The starting design was a nanobody seated against a largely helical face of the excisionase from bacterial transposon Tn916, with CDR2 and CDR3 supplying most of the contact.

Target sequence: MSGNEKKELPWWQKYTLTLNEASEYFGIGYKKLKLFVQEHSDEDFVLWNGNRALIKREQFEKYMDSQMNVI

Starting nanobody: EVQLVESGGGLVQAGGSLRLFCAASGFTASTYIISWLRQAPGKRREWVALIYPSGSTSYADSVKDRFTISRDNAKNTVSLQMNSLKPEDTAIYFCARVRNILAVRSDEGYDYWGQGTQVTVSS

Predicted structure:
Amino acid sequence: MSGNEKKELPWWQKYTLTLNEASEYFGIGYKKLKLFVQEHSDEDFVLWNGNRALIKREQFEKYMDSQMNVI
Amino acid sequence: EVQLVESGGGLVQAGGSLRLFCAASGFTASTYIISWLRQAPGKRREWVALIYPSGSTSYADSVKDRFTISRDNAKNTVSLQMNSLKPEDTAIYFCARVRNILAVRSDEGYDYWGQGTQVTVSS
């Protein structure tokens, strides 16, 4: 029986999230999120590590806030 | 079993204040995005406010600076403090758990809903 629990910072305390983590945190399907990131690849909420995208959690929250009142 | 139960609705004079509560059970509210929405008679349900697990919040322009969403992790509840109430705030208020942040302005962005609590603001 390995370890009683895995310890990482909770997603809401991390500065960057993998696409899998962001998919769960923001409630977006992984495929939709990957496409969204590709379409917004130069936005400040995307951090590139080679071909792998990471989401800057707080920046994406702010991005979503700016989008919620746009008609 | 996941449940959300709203309370705190009632009748209040214009300019008054009211605090709504959303009690979550069957899940930890602090790990999900929780929204308040409202539906006035004859109107579509509209998004009002949400709170992220991080504690960050967002508000519809129509309620910004008058409403404050907050969370009490010890009680597993989300609250909506409503100040400077107007007759147009009259609606059934719902709390709901977000499943797709890109769709929070439609019912399809949510997987669980409370039953709603009535807020009536008289002039």
């Amino acid at each position: 029986m390995s370890g009683n629990e895995k310890k990482e910072l909770p997603w809401w305390q991390k500065y960057t999230l993998t696409l899998n983590e962001a998919s769960e945190y923001f409630g977006i399907g992984y495929k939709k999120l990957k496409l969204f990131v590709q379409e917004h690849s130069d936005e400040d909420f995307v951090l590139w590590n080679g071909n792998r995208a990471l989401i800057k959690r707080e920046q994406f929250e702010k991005y979503m806030d700016s989008q919620m009142n746009v008609i | 079993e996941v449940q959300l139960v709203e309370s705190g609705g009632g009748l209040v004079q214009a300019g008054g204040s009211l605090r709504l509560f959303c009690a979550a059970s069957g899940f930890t509210a602090s790990t999900y995005i929780i929204s308040w929405l409202r539906q006035a008679p004859g109107k579509r349900r509209e998004w009002v406010a949400l709170i992220y697990p991080s504690g960050s919040t967002s508000y519809a322009d129509s309620v910004k600076d008058r409403f404050t969403i907050s969370r009490d992790n010890a009680k597993n509840t989300v609250s909506l403090q409503m100040n400077s109430l107007k007759p147009e705030d009259t609606a059934i208020y719902f709390c709901a758990r977000v499943r797709n942040i890109l769709a929070v302005r439609s019912d399809e962005g949510y997987d669980y809903w409370g039953q709603g609590t009535q807020v009536t603001v008289s002039s």

Numbering runs sequentially along each chain and follows no antibody scheme. From CDR3, I101 and L102 pressed into a hydrophobic patch formed by the target's F26, I28, M64 and M68. From CDR2, Y52 and P53 lay against the target's aromatic W12, Y25 and F26, while S54, S56 and S58 offered hydrogen bonds to its acidic E61 and D65. All structures and effects described here are a model's predictions, plausible but untested by experiment.

The first round tried Y52K+P53Y+N100L. Y52 had rested on the target's Y25, F26 and E61, P53 had met its W12 and Y25, and N100 had paired backbones with its G27. The mutations likely made the nanobody a far looser binder than the starting design, and it could not be placed reliably. Putting a charge beside the target's rings and crowding the adjacent turn may both have contributed.

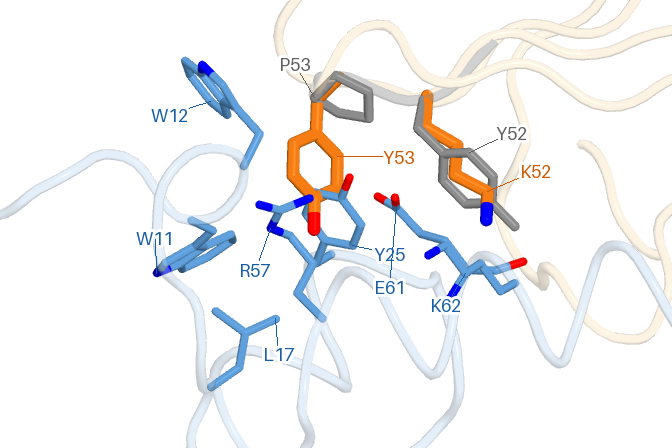
Y52K and P53Y near the target's W12, Y25 and E61, with old side chains gray, new ones orange and target residues blue. Each close-up shows one of several predicted models, with close polar atoms joined by dashes; the discussion ignores those that don't recur across predictions.

Next came S30Y+L50D+R105E. S30 had no lasting partner, L50 touched the target's M68, and R105 hydrogen-bonded to the target backbone at V70. Modeling suggested a severe loss of affinity. No dependable structure emerged, but carboxylates would be expected to suit neither a methionine nor a backbone carbonyl.

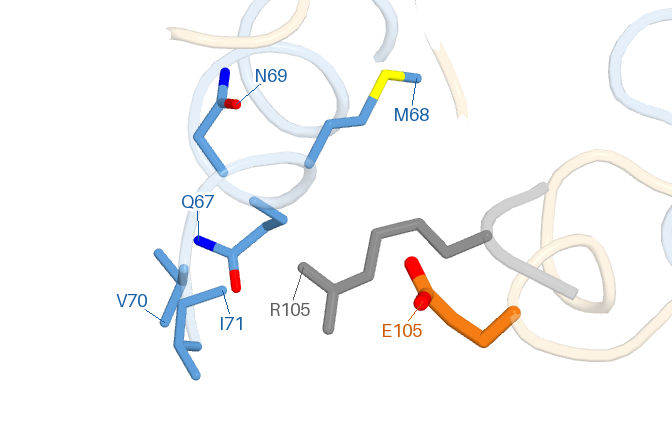
R105E beside the target's Q67 through I71.

Y52N+S54I+R99L replaced the CDR2 tyrosine, a serine bonded to the target's Y25 and E61, and an arginine that grazed its G27 and I28. Predicted binding deteriorated sharply. The arrangement was uncertain, perhaps because CDR2 had given up ring packing and a bonding hydroxyl at once.

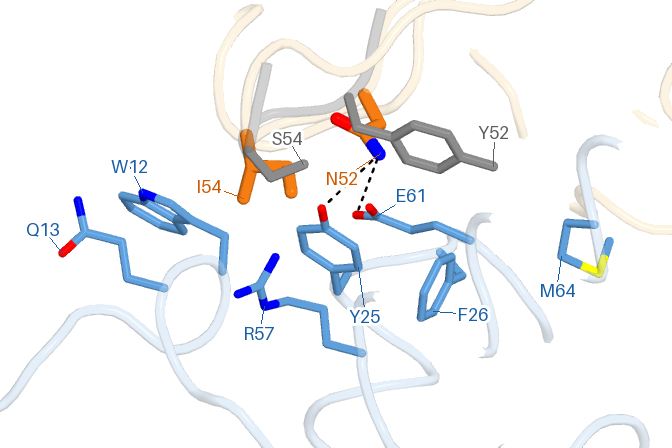
S54I and Y52N with the target's W12, Y25, F26 and E61.

Round four was I33L+Y59F+L102P. I33 had leaned on the target's F26, the backbone of Y59 had bonded to its N69, and L102 had covered its I28 and M64. The result was likely a much looser binder, with no settled position on the target. A proline distorting CDR3 was a natural suspect, though it was not tested alone.

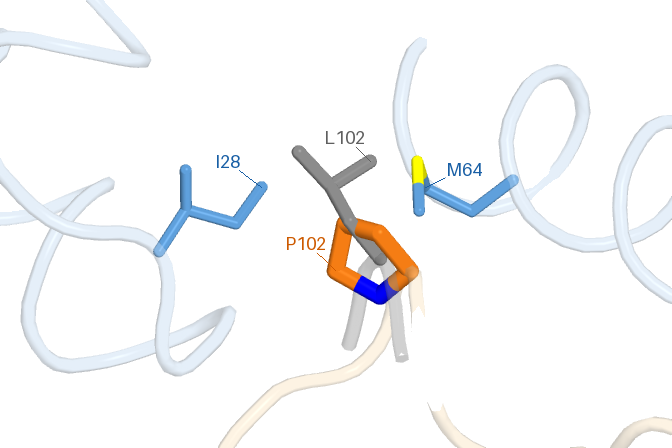
L102P next to the target's I28 and M64.

S56R+S58G+L102K changed the same leucine, along with the serines bonded to the target's E61 and D65. In the model, the nanobody lost much of its affinity and found no convincing fit. Plausibly the hydroxyls were missed, and lysine's charge was costly to bury in the hydrophobic patch.

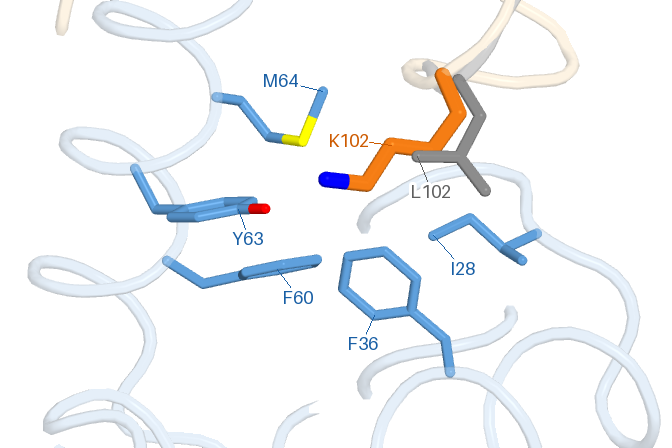
L102K among the target's I28, F36, F60 and M64.

Round six made a single mutation, L102F, at that leucine over the target's I28 and M64. Predicted binding improved, and the variant became the current lead. The phenylalanine kept both partners and also reached the target's K32, F36 and F60, suggesting that a larger nonpolar group filled space the leucine had left open.

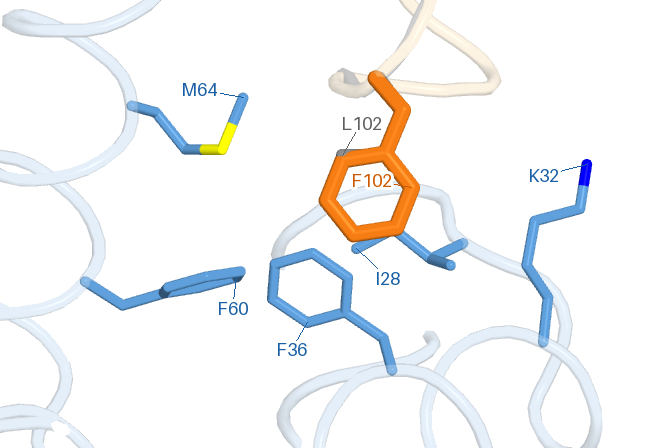
L102F with the target's I28, K32, F36, F60 and M64.

On that background came Y52F+T57I+S58Q. Y52 lay on the target's Y25, F26 and E61, T57 brushed its D65, and S58 bonded to that aspartate while touching the target's M68. These mutations likely left binding far looser than in the current lead. No trustworthy pose resulted, so the missing tyrosine hydroxyl and the longer side chain at 58 remained only possible explanations.

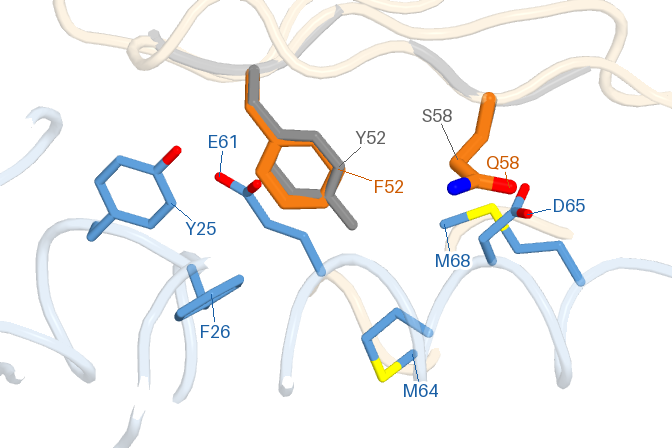
Y52F and S58Q near the target's Y25, F26, E61 and D65.

Round eight tried R99K+N100D+F102L. R99 skimmed the target's G27 and I28, N100 held the backbone bond to its G27, and F102 occupied the hydrophobic patch. Modeling suggested a gain in affinity, making this the current lead. D100 kept the backbone bond and added a salt bridge to the target's K32, K99 stayed marginal, and the restored L102 touched the target's I28, F36 and M64. The new charge pair may have outweighed the loss of the ring, although its effect was not separated from that of R99K.

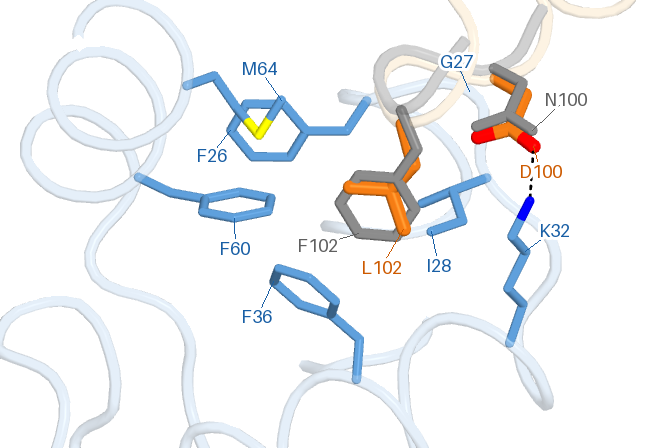
F102L and N100D with the target's G27, I28, K32 and F36.

Y52F+S58Q+V104I revisited the tyrosine on the target's aromatics and the serine on its D65, and also changed a valine that touched its M68. Predicted binding deteriorated greatly. F52 kept the tyrosine's packing partners, and Q58 bonded to the target backbone at E61 while lying against D65 and M68, but I104 made no steady contact. Despite some new contacts elsewhere, P53 left the target's W12, and S54 lost its backbone bond to the target's Y25 and its bond to E61. A shift in the seating of CDR2 may have been part of the cost.

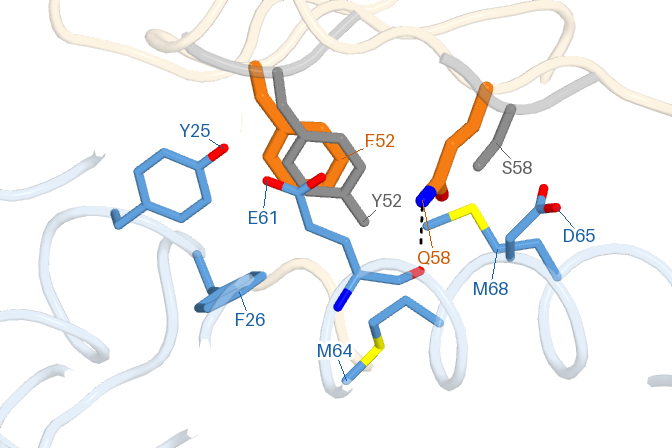
Y52F and S58Q with the target's Y25, E61, D65 and M68.

Round ten was S54W+D100T+I101M. S54 had bonded to the target's Y25 and E61, D100 had paired with its K32, and I101 had packed against its F26, M64 and M68 while making backbone bonds to F26 and G27. The variant was likely a far looser binder, and its placement was unresolved. Threonine could not keep the salt bridge, and tryptophan may have been too bulky for the serine's site.

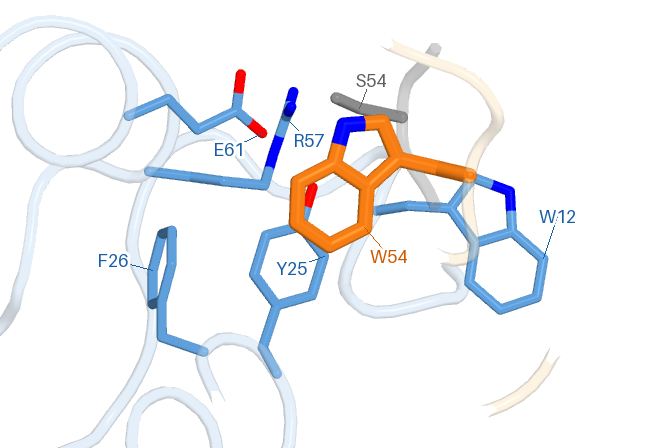
S54W near the target's W12, Y25, R57 and E61.

I101Q then changed only that isoleucine on the target's F26, M64 and M68. Modeling suggested that affinity fell. Glutamine packed against the target's F26, I28 and M64 but lost M68 and the backbone bond to G27, and the binder's S54 again shed hydrogen bonds. A polar amide seemed poorly suited to such greasy surroundings.

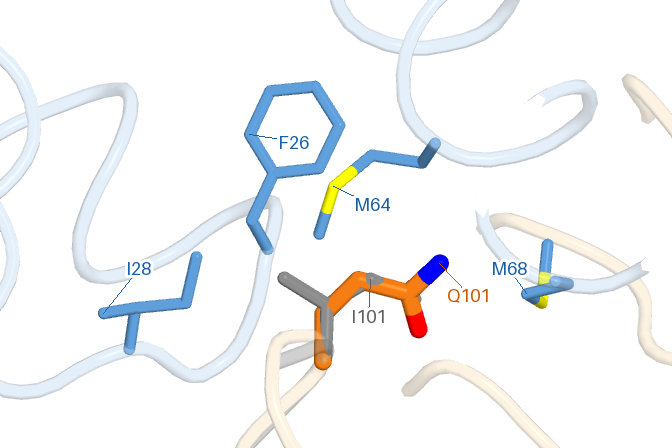
I101Q among the target's F26, I28, M64 and M68.

R105N shortened an arginine that lay on the target's M68 and bonded to its backbone at M68 and V70. For this variant, computed binding deteriorated. Of those contacts, asparagine kept only the bond to M68, so arginine's reach probably mattered.

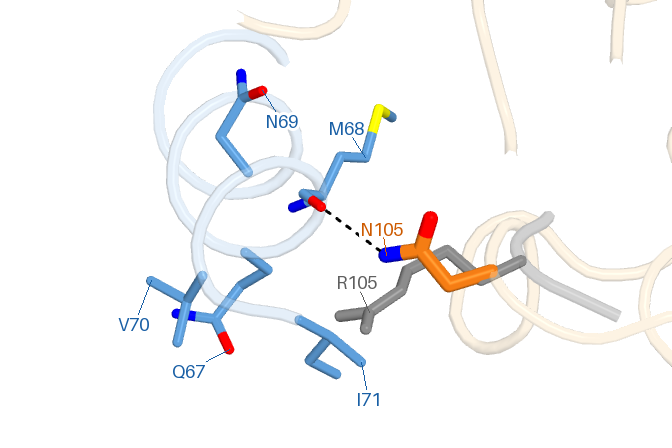
R105N alongside the target's M68, N69 and V70.

Round thirteen combined P53L+S56D+I101L. P53 sat on the target's W12 and Y25, S56 bonded to its E61, and I101 occupied the hydrophobic patch. Together the mutations likely made a tighter binder, which became the current lead. L53 kept both aromatic partners, L101 packed against the target's F26, I28 and M64, and D56 formed a salt bridge with its R57. That bridge or a better nonpolar fit may have offset the like charge of the target's nearby E61 and some hydrogen bonds lost by the binder's S54 and D61. No single mutation could be credited.

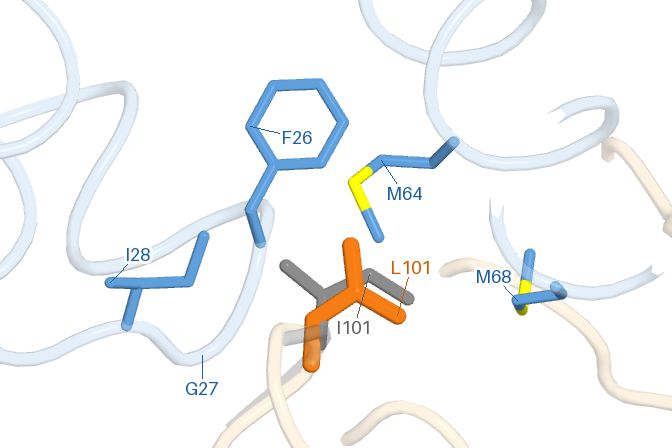
I101L with the target's F26, G27, I28, M64 and M68.

L53P+S58F+D100N followed, altering the leucine on the target's W12 and Y25, the serine bonded to its D65 and the aspartate paired with its K32. Modeling suggested a large loss of affinity and gave no reliable complex. P53 and N100 had both been accommodated in the starting design, so suspicion fell on the bulky F58, with the lost salt bridge perhaps adding to the damage.

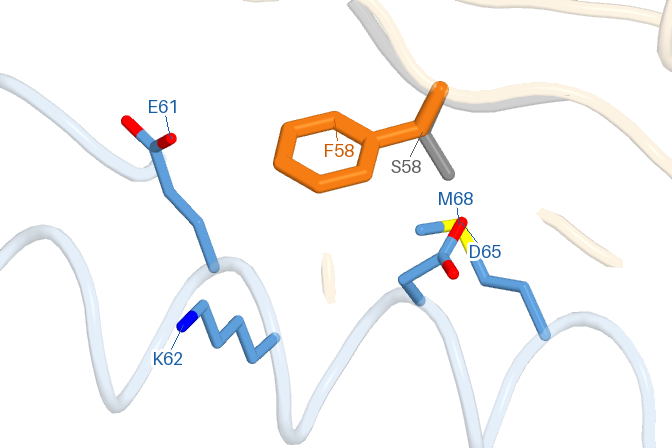
S58F near the target's E61, K62, D65 and M68.

I33F+Y52F+D100N changed two residues that touched the target's F26, together with the partner of its K32. Predicted binding deteriorated steeply, and the docking was ill defined. Crowding at 33, the missing hydroxyl at 52 and the neutralized charge at 100 were all candidate causes.

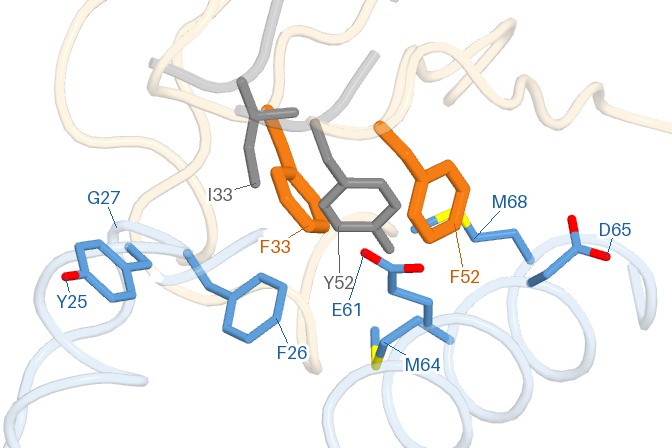
Y52F and I33F around the target's Y25, F26 and E61.

Round sixteen tried L53P+D56R+S58R. L53 had rested on the target's W12 and Y25, D56 had paired with its R57, and S58 had bonded to its D65. This likely made a much looser binder than the current lead, with no credible pose. Although the target offered acidic residues nearby, the arginines may have been too long, and the one at 56 may have been repelled by the target's R57.

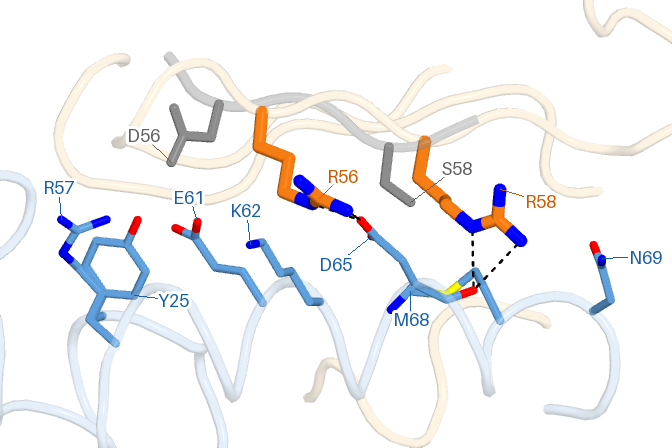
D56R and S58R with the target's R57, E61 and D65.

The best design was therefore the one from round thirteen. It carried P53L+S56D+R99K+N100D+I101L relative to the start, and was predicted to bind far better, with a confidently modeled interface.

Final nanobody: EVQLVESGGGLVQAGGSLRLFCAASGFTASTYIISWLRQAPGKRREWVALIYLSGDTSYADSVKDRFTISRDNAKNTVSLQMNSLKPEDTAIYFCARVKDLLAVRSDEGYDYWGQGTQVTVSS

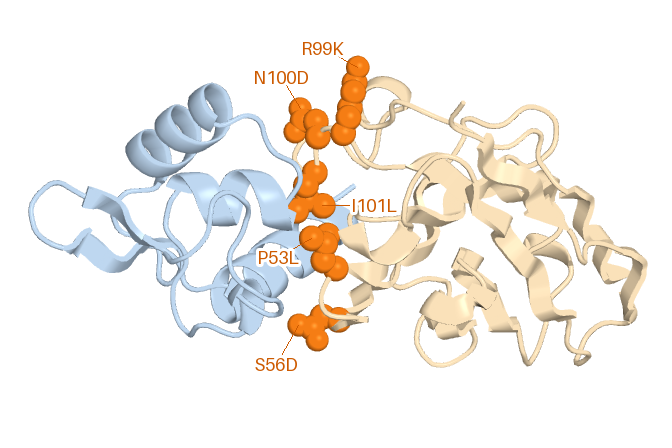
The whole final complex, with the target pale blue, the binder pale orange and side chains that differ from the start as orange spheres.

The predictions favored a binder that covered the target's F26, I28, M64 and M68 with nonpolar side chains. On the binder, that meant leucine or isoleucine at 101 and leucine or phenylalanine at 102, supported by I33, W47, L50 and V104. Phenylalanine at 102 helped on its own but was never combined with the later gains. Against the target's aromatic cluster, the favored designs kept tyrosine at 52, leucine or proline at 53 and a small serine at 54.

Around that core, the predictions favored aspartates at 100 and 56 facing the target's K32 and R57, serine at 58 for its D65, and a long arginine at 105 to reach its C-terminal backbone. The clearest things to avoid were a polar amide at 101 and a short one at 105, each tested alone. Every variant that replaced Y52 or S58, enlarged S54, or put proline or lysine at 102 also fared much worse in the model, though always in company with other mutations, so those warnings were less certain.